# Mutating a minibinder against an AbiEi antitoxin domain protein

The target is an AbiEi antitoxin C-terminal domain-containing protein from Actinomycetota.

Target sequence: MDIGQTLRQQEGVISRRQALDFGLQQHDIRRLLRRNEWARVHDGVYVDHTGPLTWLQRAWAAVLYASPAALCLQSALADEGPLIHVAVARQRAMLAEPAGVRIHHLAHFEERVLWNVGPPRMRYDDAVLDVACCARSDFEAIAVLADACQSRRTTAQRLLRILDNRQRVRRRRWLRAVLLDIAEGTCSVLEHGYLARVERAHGLPTASRQMRSSSSVGVCYRDNEYGRLVVELDGRMFHDSAAARNRDFERDLDAAVDGRSTVRLSYHQVFERPCRTAAKIAQVMRRHGIPVGGRTCRPGCEFTCLDLAA

Starting binder sequence: MVEEWLAKYDALERKNDAGEATKEEMNQLEYDFLDIEDEVEKYEDDEELWREFDEAEDMFRKLQRRWFEKQKQ

Predicted complex (target, then binder):
């Protein structure tokens, strides 16, 4: 393979080591840079143009800079963000992180890299689980698992097998429950999240609870009844189908006929904004004549501020 | 465990401010951090411990960046 083929395979990006191995001298590299035929991206990494870099060129540059290295986390999922995540073996000495690059020292690096793809990257299923384990919000973890399964690049069953075979997994039991909900079409994590983070944490009244029957397509909703107010937990991981919209419309019609109000919540309301959601539910409860005292759940809780604004 | 590492971190951060932190000391703090990570991983469902670890990791990465910036001078 000649240097031209390597440049084409690497999106025009090359390391100094690669260039020297092809027989270029340091003065050849200096000449290419001086003549604006190449540009430096990182220390020891060049691109064969002076224009803006594409995401894939930034990804190649990061991997070549940290070589031997591979894309990890969001970057292994081709989630094109401003930060390129690369993995190196755990025992590697520390490297300076160039702008836009985050370097991770990962256990099991050598077992989990696909070396024969460009750029090298962590296996898709391992990267999905790593993103979920490293997520700083519970909603982010749920979203990455749901999105991966929706894309059909993996399944909840495959992710469960990998999770169960890993020795040490942050939030194993919780992540396993999320994956089981996806696999079985249940909403146990959403239900527990609502009860713990929205209802109990903010002192809302205890609902009368009924589980809706799941269908053969695997969607299960739980209604939380507070007199004529119904708080419906929508366990669907995906946005709208026509069938789902039609079911929502029919339920709204039935509720209006019966003089009931229905509020629908999903994972974002429960896990990303529980305090705000609780405040809004309390306001709706009061409009239905339900006595609600309520409380803040922790320092900085938005409940009292938002509730008072009602 | 995280507290013991934080004491070593604090000492090295002060040395780095004075321009006295060596590469060997930085590498040792990283190896000590990896040892703490191994211990924290045994407590898979202890999110309070994991949040403490996350904070320590953020602090360590900032110290590493500052150390590398001083090496450019």
């Amino acid at each position: 393979m000649d240097i031209g083929q390597t440049l084409r395979q690497q999106e025009g990006v090359i390391s100094r080591r690669q260039a020297l191995d092809f027989g270029l001298q340091q003065h050849d590299i200096r000449r290419l840079l001086r003549r604006n035929e190449w540009a430096r991206v990182h220390d020891g990494v060049y691109v064969d143009h002076t224009g803006p870099l594409t995401w894939l060129q930034r990804a190649w540059a990061a991997v070549l800079y940290a070589s031997p290295a591979a894309l990890c986390l969001q970057s292994a999922l081709a989630d094109e963000g401003p930060l390129i995540h690369v993995a190196v073996a755990r025992q590697r000495a520390m490297l300076a992180e160039p702008a836009g690059v985050r370097i991770h020292h990962l256990a099991h690096f050598e077992e989990r890299v696909l070396w024969n793809v460009g750029p090298p990257r962590m296996r898709y299923d391992d990267a999905v689980l790593d993103v979920a384990c490293c997520a700083r919000s519970d909603f982010e973890a749920i979203a990455v698992l749901a999105d991966a399964c929706q894309s059909r690049r993996t399944t909840a069953q495959r992710l469960l097998r990998i999770l169960d075979n890993r020795q040490r997994v942050r939030r194993r039991r919780w992540l396993r429950a999320v994956l089981l909900d996806i696999a079985e079409g249940t909403c146990s994590v959403l239900e527990h999240g609502y009860l713990a983070r929205v209802e109990r944490a903010h002192g809302l009244p205890t609902a009368s609870r009924q589980m809706r029957s799941s269908s053969s397509v695997g969607v299960c909703y739980r209604d939380n009844e507070y007199g004529r107010l119904v708080v419906e937990l929508d366990g669907r991981m995906f946005h709208d189908s026509a069938a789902a919209r039609n079911r929502d419309f029919e339920r709204d019609l039935d509720a209006a006929v019966d003089g009931r109000s229905t509020v629908r919540l999903s994972y974002h309301q429960v896990f990303e904004r529980p305090c705000r959601t609780a405040a809004k539910i309390a306001q709706v409860m009061r409009r239905h004549g339900i006595p609600v005292g309520g409380r803040t759940c922790r320092p900085g809780c938005e409940f009292t501020c938002l509730d008072l604004a009602a | 465990m995280v507290e013991e590492w934080l004491a070593k971190y604090d000492a090295l951060e002060r040395k780095n401010d004075a321009g006295e932190a060596t590469k060997e000391e930085m590498n040792q703090l990283e190896y000590d951090f990896l040892d703490i990570e191994d211990e924290v991983e045994k407590y898979e469902d202890d999110e309070e411990l994991w949040r403490e670890f996350d904070e320590a990791e953020d602090m360590f990465r900032k110290l590493q960046r500052r150390w590398f910036e001083k090496q450019k001078q």

Every structure and binding outcome here is a computed prediction, not a measurement.

## 1. K42N

How should K42N rank against the starting design in predicted binding?

Result: About level. Binder Lys42, on helix 2, rests against target Arg168, bringing two positive charges together. Asparagine removes that repulsion but also most of the contact, and the effects may cancel. The starting design remains the running best.

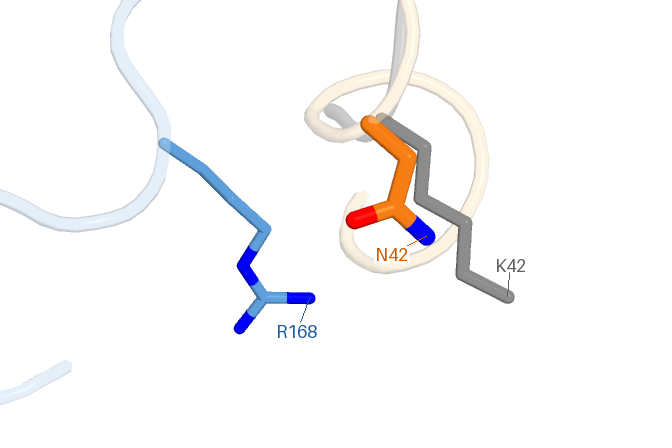
K42N beside target Arg168, with the old side chain in gray, the new one in orange and the target in blue. Dashes in these pictures mark polar contacts in a single prediction; the text goes by what most predictions agree on, which may be fewer bonds.

## 2. E44W + R61H

Is E44W + R61H predicted to gain affinity?

Result: No, predicted affinity falls sharply. Binder Glu44, in the loop between helices 2 and 3, forms a salt bridge with target Arg172 and hydrogen bonds to the target backbone. Binder Arg61, on helix 3, pairs with target Glu97 and bonds to the backbone of Ile103. The variant cannot be placed reliably, perhaps because one or both networks break. Neither mutation is kept.

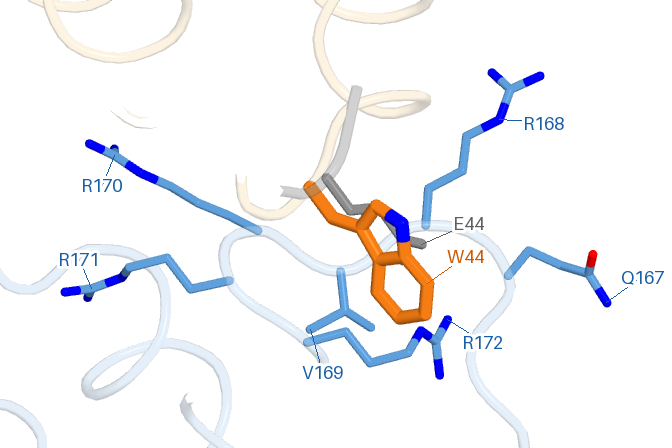
E44W laid onto the earlier design's pose, beside target residues Gln167 through Arg172.

## 3. E47D + D54S

Is modelled binding preserved with E47D + D54S?

Result: No, it is reduced. On binder helix 3, Glu47 pairs with target Arg170 and Arg171, while binder Asp54 also pairs with Arg170. The shorter Asp47 only grazes Arg171, and Ser54 makes no lasting contact. The lost salt bridges probably outweigh new contacts along helix 2, and both mutations are dropped.

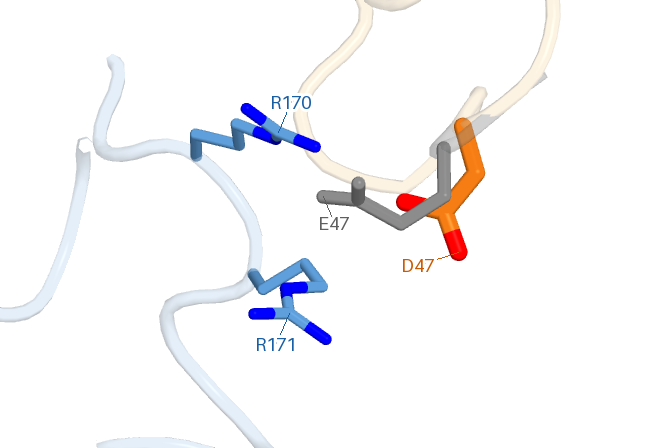
E47D with target Arg170 and Arg171.

## 4. K23F

How does K23F rate for predicted binding?

Result: Beneficial, most likely. Binder Lys23, on helix 2, has no stable partner, whereas phenylalanine lies against target Ala93 and Met94. An aromatic ring suits these nonpolar side chains and plausibly shields them from water. Further along the helix, binder Asn27, Tyr31 and Leu34 gain contacts with target Ala93, Gln91 and His105, respectively. This variant becomes the running best.

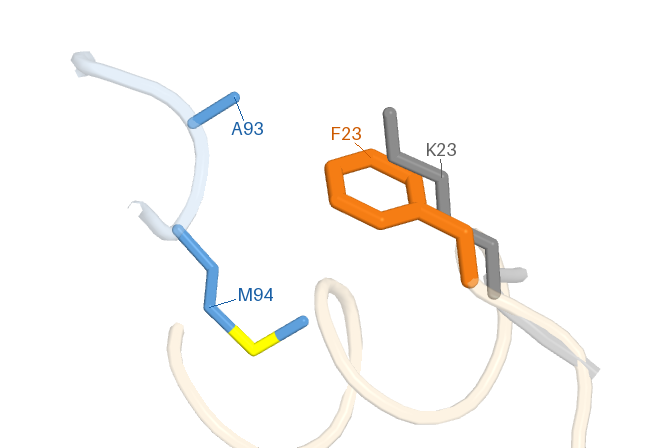
K23F with target Ala93 and Met94.

## 5. I36L

Where should I36L rank against the running best in modelled binding?

Result: Far below it. Binder Ile36, on helix 2, makes no consistent target contact, yet the leucine variant has no dependable bound arrangement. Moving the side chain's branch point might disturb the binder's own packing, but the contacts do not explain the loss. Ile36 stays.

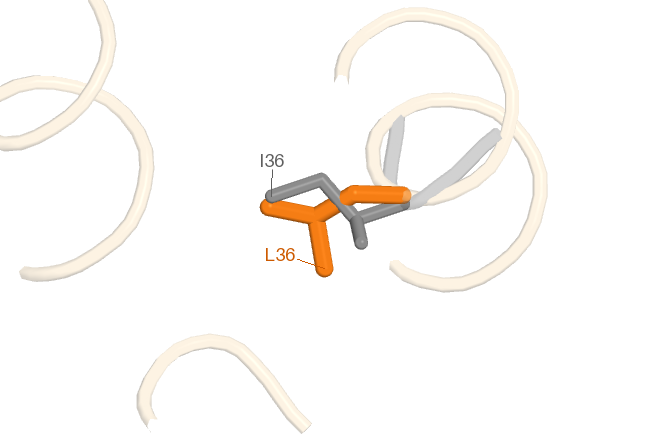
I36L laid onto the earlier design's pose, with no target residue near enough to draw.

## 6. I36L + K42E

Is I36L + K42E expected to raise affinity?

Result: Yes, predicted affinity improves. Binder Leu36 stays off the interface, while Glu42 replaces a like-charge encounter with a salt bridge to target Arg168. Binder Glu47 also regains its bridges to target Arg170 and Arg171.

Since I36L alone fares badly, K42E makes the difference when Leu36 is present. Removing a positive charge beside arginine may help in this setting, though the contacts hardly explain so large a reversal. Both mutations join K23F in the running best.

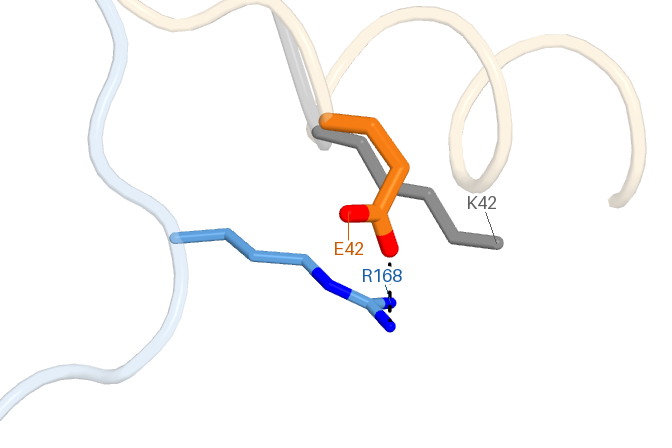
K42E with target Arg168.

## 7. E37Q + E42Q

Does predicted binding hold up with E37Q + E42Q?

Result: Yes, it is essentially preserved. On binder helix 2, Glu37 only brushes target Arg90, so glutamine has little to lose there. Binder Gln42 gives up the salt bridge to target Arg168, suggesting that this bridge is dispensable. The running best is unchanged.

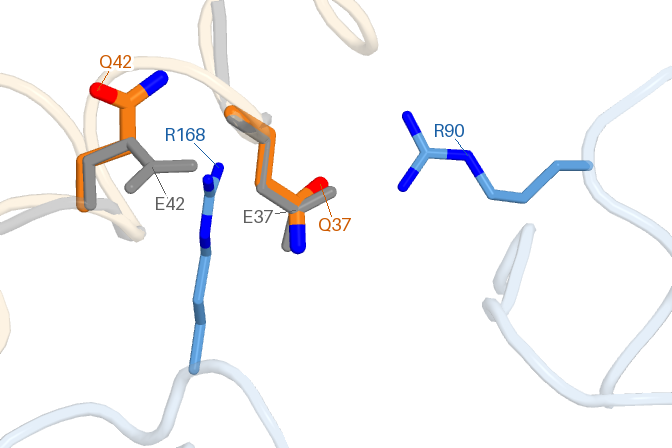
E42Q and E37Q with target Arg168 and Arg90.

## 8. E47A + D54Q

How does E47A + D54Q rate for modelled binding?

Result: Very harmful, most likely. Binder Ala47 loses the salt bridges to target Arg170 and Arg171. Binder Gln54 still touches target Arg136 but lacks the charge that paired aspartate with both Arg136 and Arg170. Binder Glu41 and Glu44 lose contacts too.

As in variant 3, changing both acids appears to leave an arginine-rich surface short of partners, though neither mutation can be singled out. Both are discarded.

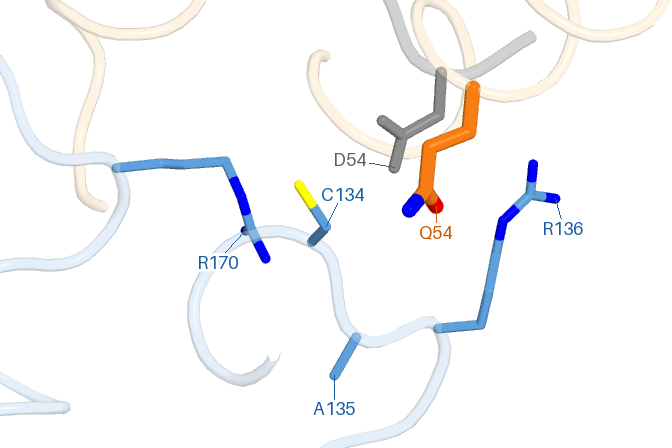
D54Q with target Cys134, Ala135, Arg136 and Arg170.

## 9. E42N

How should E42N rank against the running best in predicted binding?

Result: Roughly level. Binder Asn42 loses the salt bridge and scarcely reaches target Arg168, but binder Asp38 and Glu41 now pair with that arginine. Neighbouring acids seem able to stand in for Glu42, which nevertheless stays in the running best.

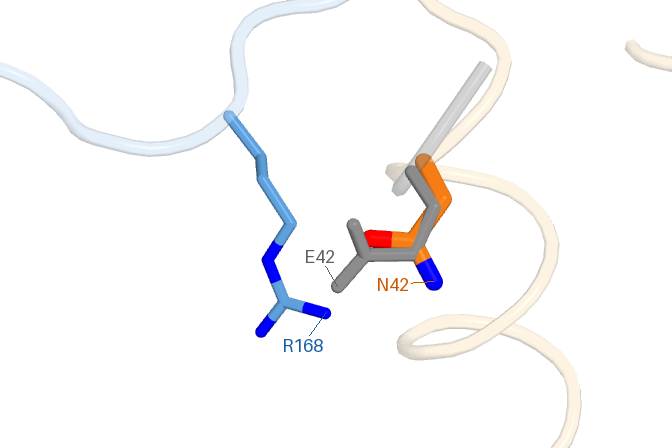
E42N with target Arg168.

## 10. D58L + Q64N

Does D58L + Q64N bring a computed gain in affinity?

Result: No, predicted affinity is about the same. On binder helix 3, Leu58 gives up aspartate's salt bridge to target Arg136, and binder Glu57 loses its own bridge there. Binder Asn64 touches target Met94 as glutamine does. The lost bridges may be secondary, or offset by new hydrogen bonds from helix 2. Neither mutation is carried forward.

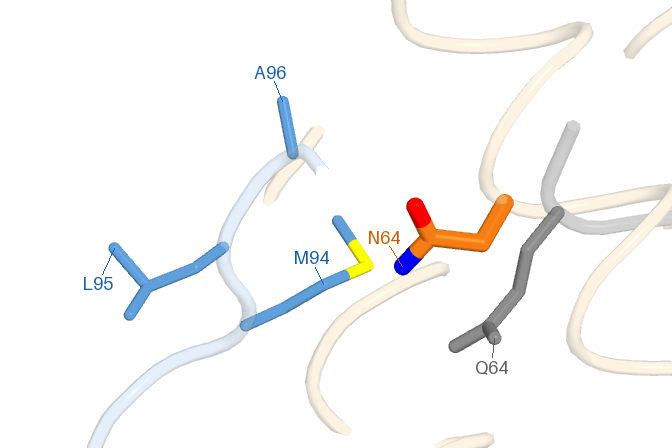
Q64N with target Met94, Leu95 and Ala96.

## 11. E44Q

Is modelled binding preserved with E44Q?

Result: No, it is reduced. In the binder's loop, Gln44 still sits against target Arg168 and Val169, but the salt bridge to Arg172 becomes a hydrogen bond. Its bond to the target backbone shifts from Val169 to Gln167, and binder Glu47 loses its bridge to target Arg171. Glutamine is nearly the same shape as glutamate, so the missing charge is the likely cause. Glu44 stays.

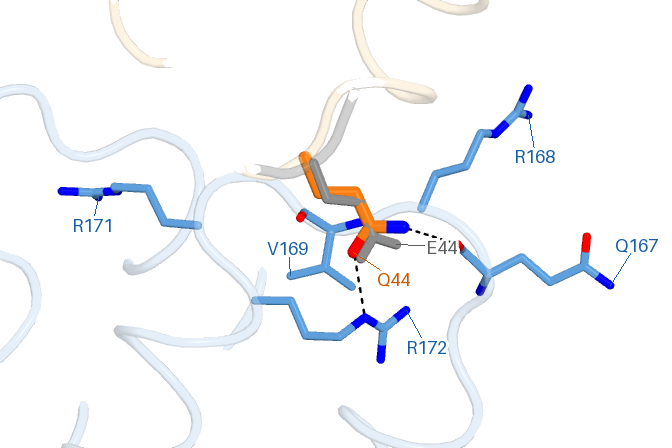
E44Q with target Gln167, Arg168, Val169, Arg171 and Arg172.

## 12. D45W

How does D45W rate for predicted binding?

Result: Most likely harmful, by a wide margin. Binder Asp45, also in the loop, lies against target Arg173 and forms a salt bridge with it. Tryptophan finds no stable contact, and binder Glu42, Glu44 and Glu47 each lose an interaction. A bulky, uncharged ring probably unsettles this whole polar stretch, and the mutation is dropped.

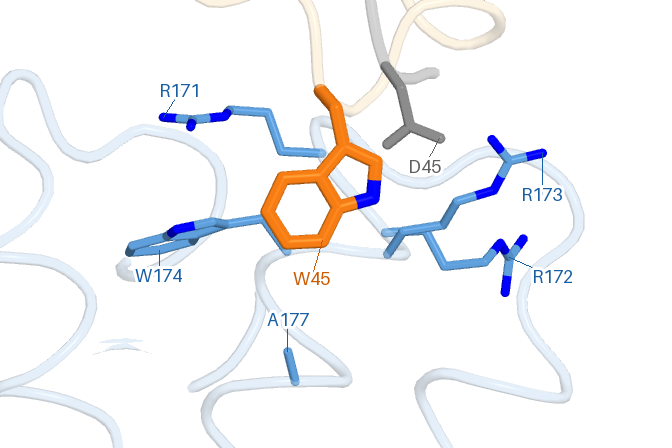
D45W with target Arg171, Arg172, Arg173, Trp174 and Ala177.

## 13. E41Y + E57A

Where should E41Y + E57A rank against the running best in computed binding?

Result: Far below it. Binder Glu41, on helix 2, leans on target Arg168, while binder Glu57, on helix 3, pairs with target Arg136. The variant yields no trustworthy complex, so its contacts are unknown. Variant 10 tolerates losing the Glu57 bridge, hinting that tyrosine's bulk is the problem, but neither mutation is tested alone. Neither is kept.

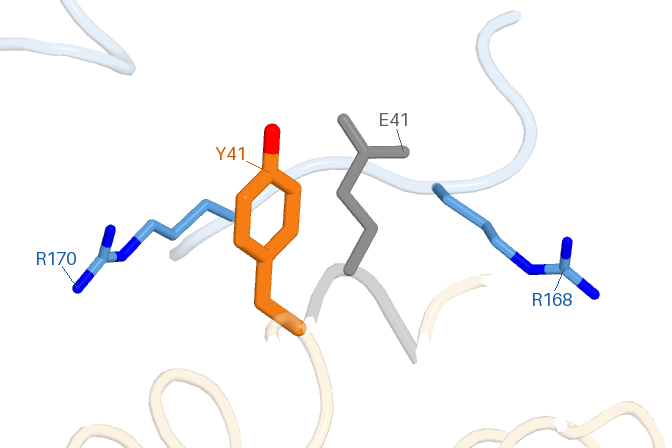
E41Y laid onto the earlier design's pose, beside target Arg168 and Arg170.

## 14. E47Q

Is E47Q a predicted gain-of-affinity mutation?

Result: No, modelled affinity is essentially unchanged. Binder Gln47 lets go of target Arg170 and Arg171 at little apparent cost. This points toward binder Asp54 as the more important loss in variants 3 and 8, although the two acids could also back each other up. The running best keeps Glu47.

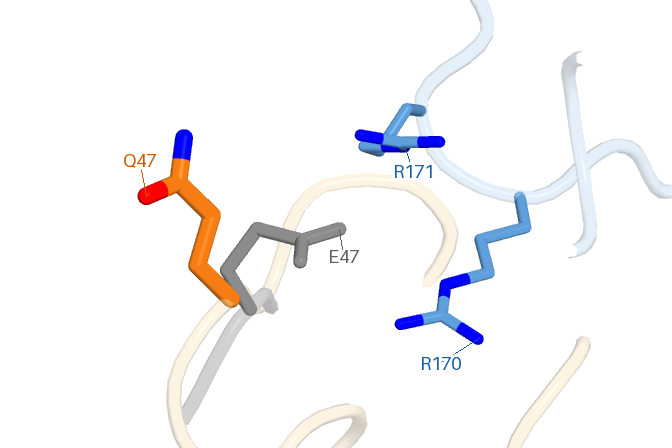
E47Q with target Arg170 and Arg171.

## 15. E30L + E41L

Is predicted binding preserved with E30L + E41L?

Result: Preserved and improved. On binder helix 2, Leu30 trades glutamate's hydrogen bond to target His105 for packing against Met94 and His105. Binder Leu41 keeps the contact with target Arg168 and adds Val169. Leucine plausibly suits both sites, since even arginine offers a nonpolar stem.

Elsewhere, binder Glu37 gains a salt bridge to target Arg90, while binder Glu47 loses one to target Arg170. Credit cannot be divided between the mutations, and both are kept.

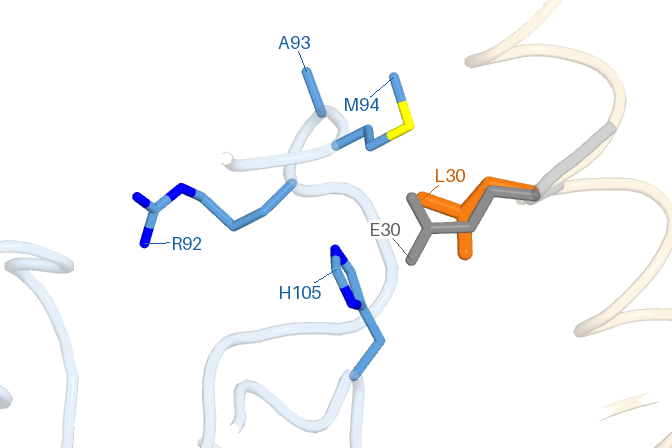
E30L with target Arg92, Ala93, Met94 and His105.

## The overall best design

Variant 15 carries K23F + E30L + I36L + E41L + K42E. Its predicted binding is far better than the starting design's, and its interface is modelled with confidence.

Final sequence: MVEEWLAKYDALERKNDAGEATFEEMNQLLYDFLDLEDEVLEYEDDEELWREFDEAEDMFRKLQRRWFEKQKQ

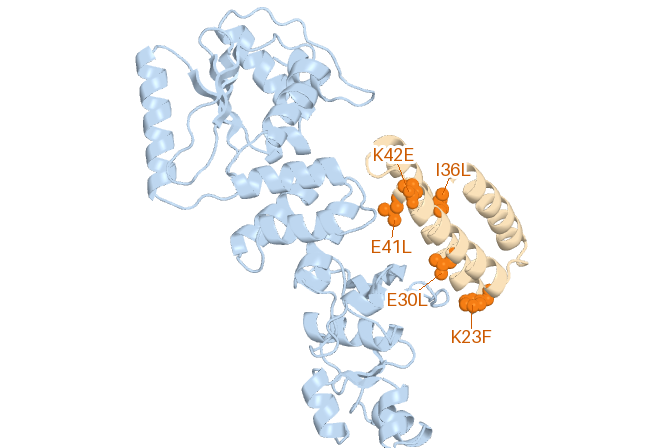
The final complex, with the target in pale blue, the binder in pale orange and the mutated side chains as orange spheres.

## What this target wants from a binder

The predictions favor nonpolar side chains around target Ala93, Met94 and His105. Binder Phe23 is the clearest example, sharing that patch with Met26, Leu30, Leu34, Trp67 and Phe68. Binder Leu41 brings similar chemistry to target Arg168 and Val169.

Facing the target's arginines, they favor acids at particular positions. Binder Glu44 and Asp45, against target Arg172 and Arg173, have the most direct support, though Asp45 ends up bonding to the target backbone in place of its salt bridge. Binder Asp54, between target Arg136 and Arg170, probably matters too, and binder Arg61 offers a matching charge for target Glu97, but both are only changed in pairs. Binder positions 37, 42, 47 and 58 tolerate uncharged replacements.

The predictions argue against tryptophan in the binder's acidic loop, neutralizing Glu44, and changing Glu47 and Asp54 together. Tyrosine at binder position 41 is suspect, and Leu36 is best avoided alongside Lys42.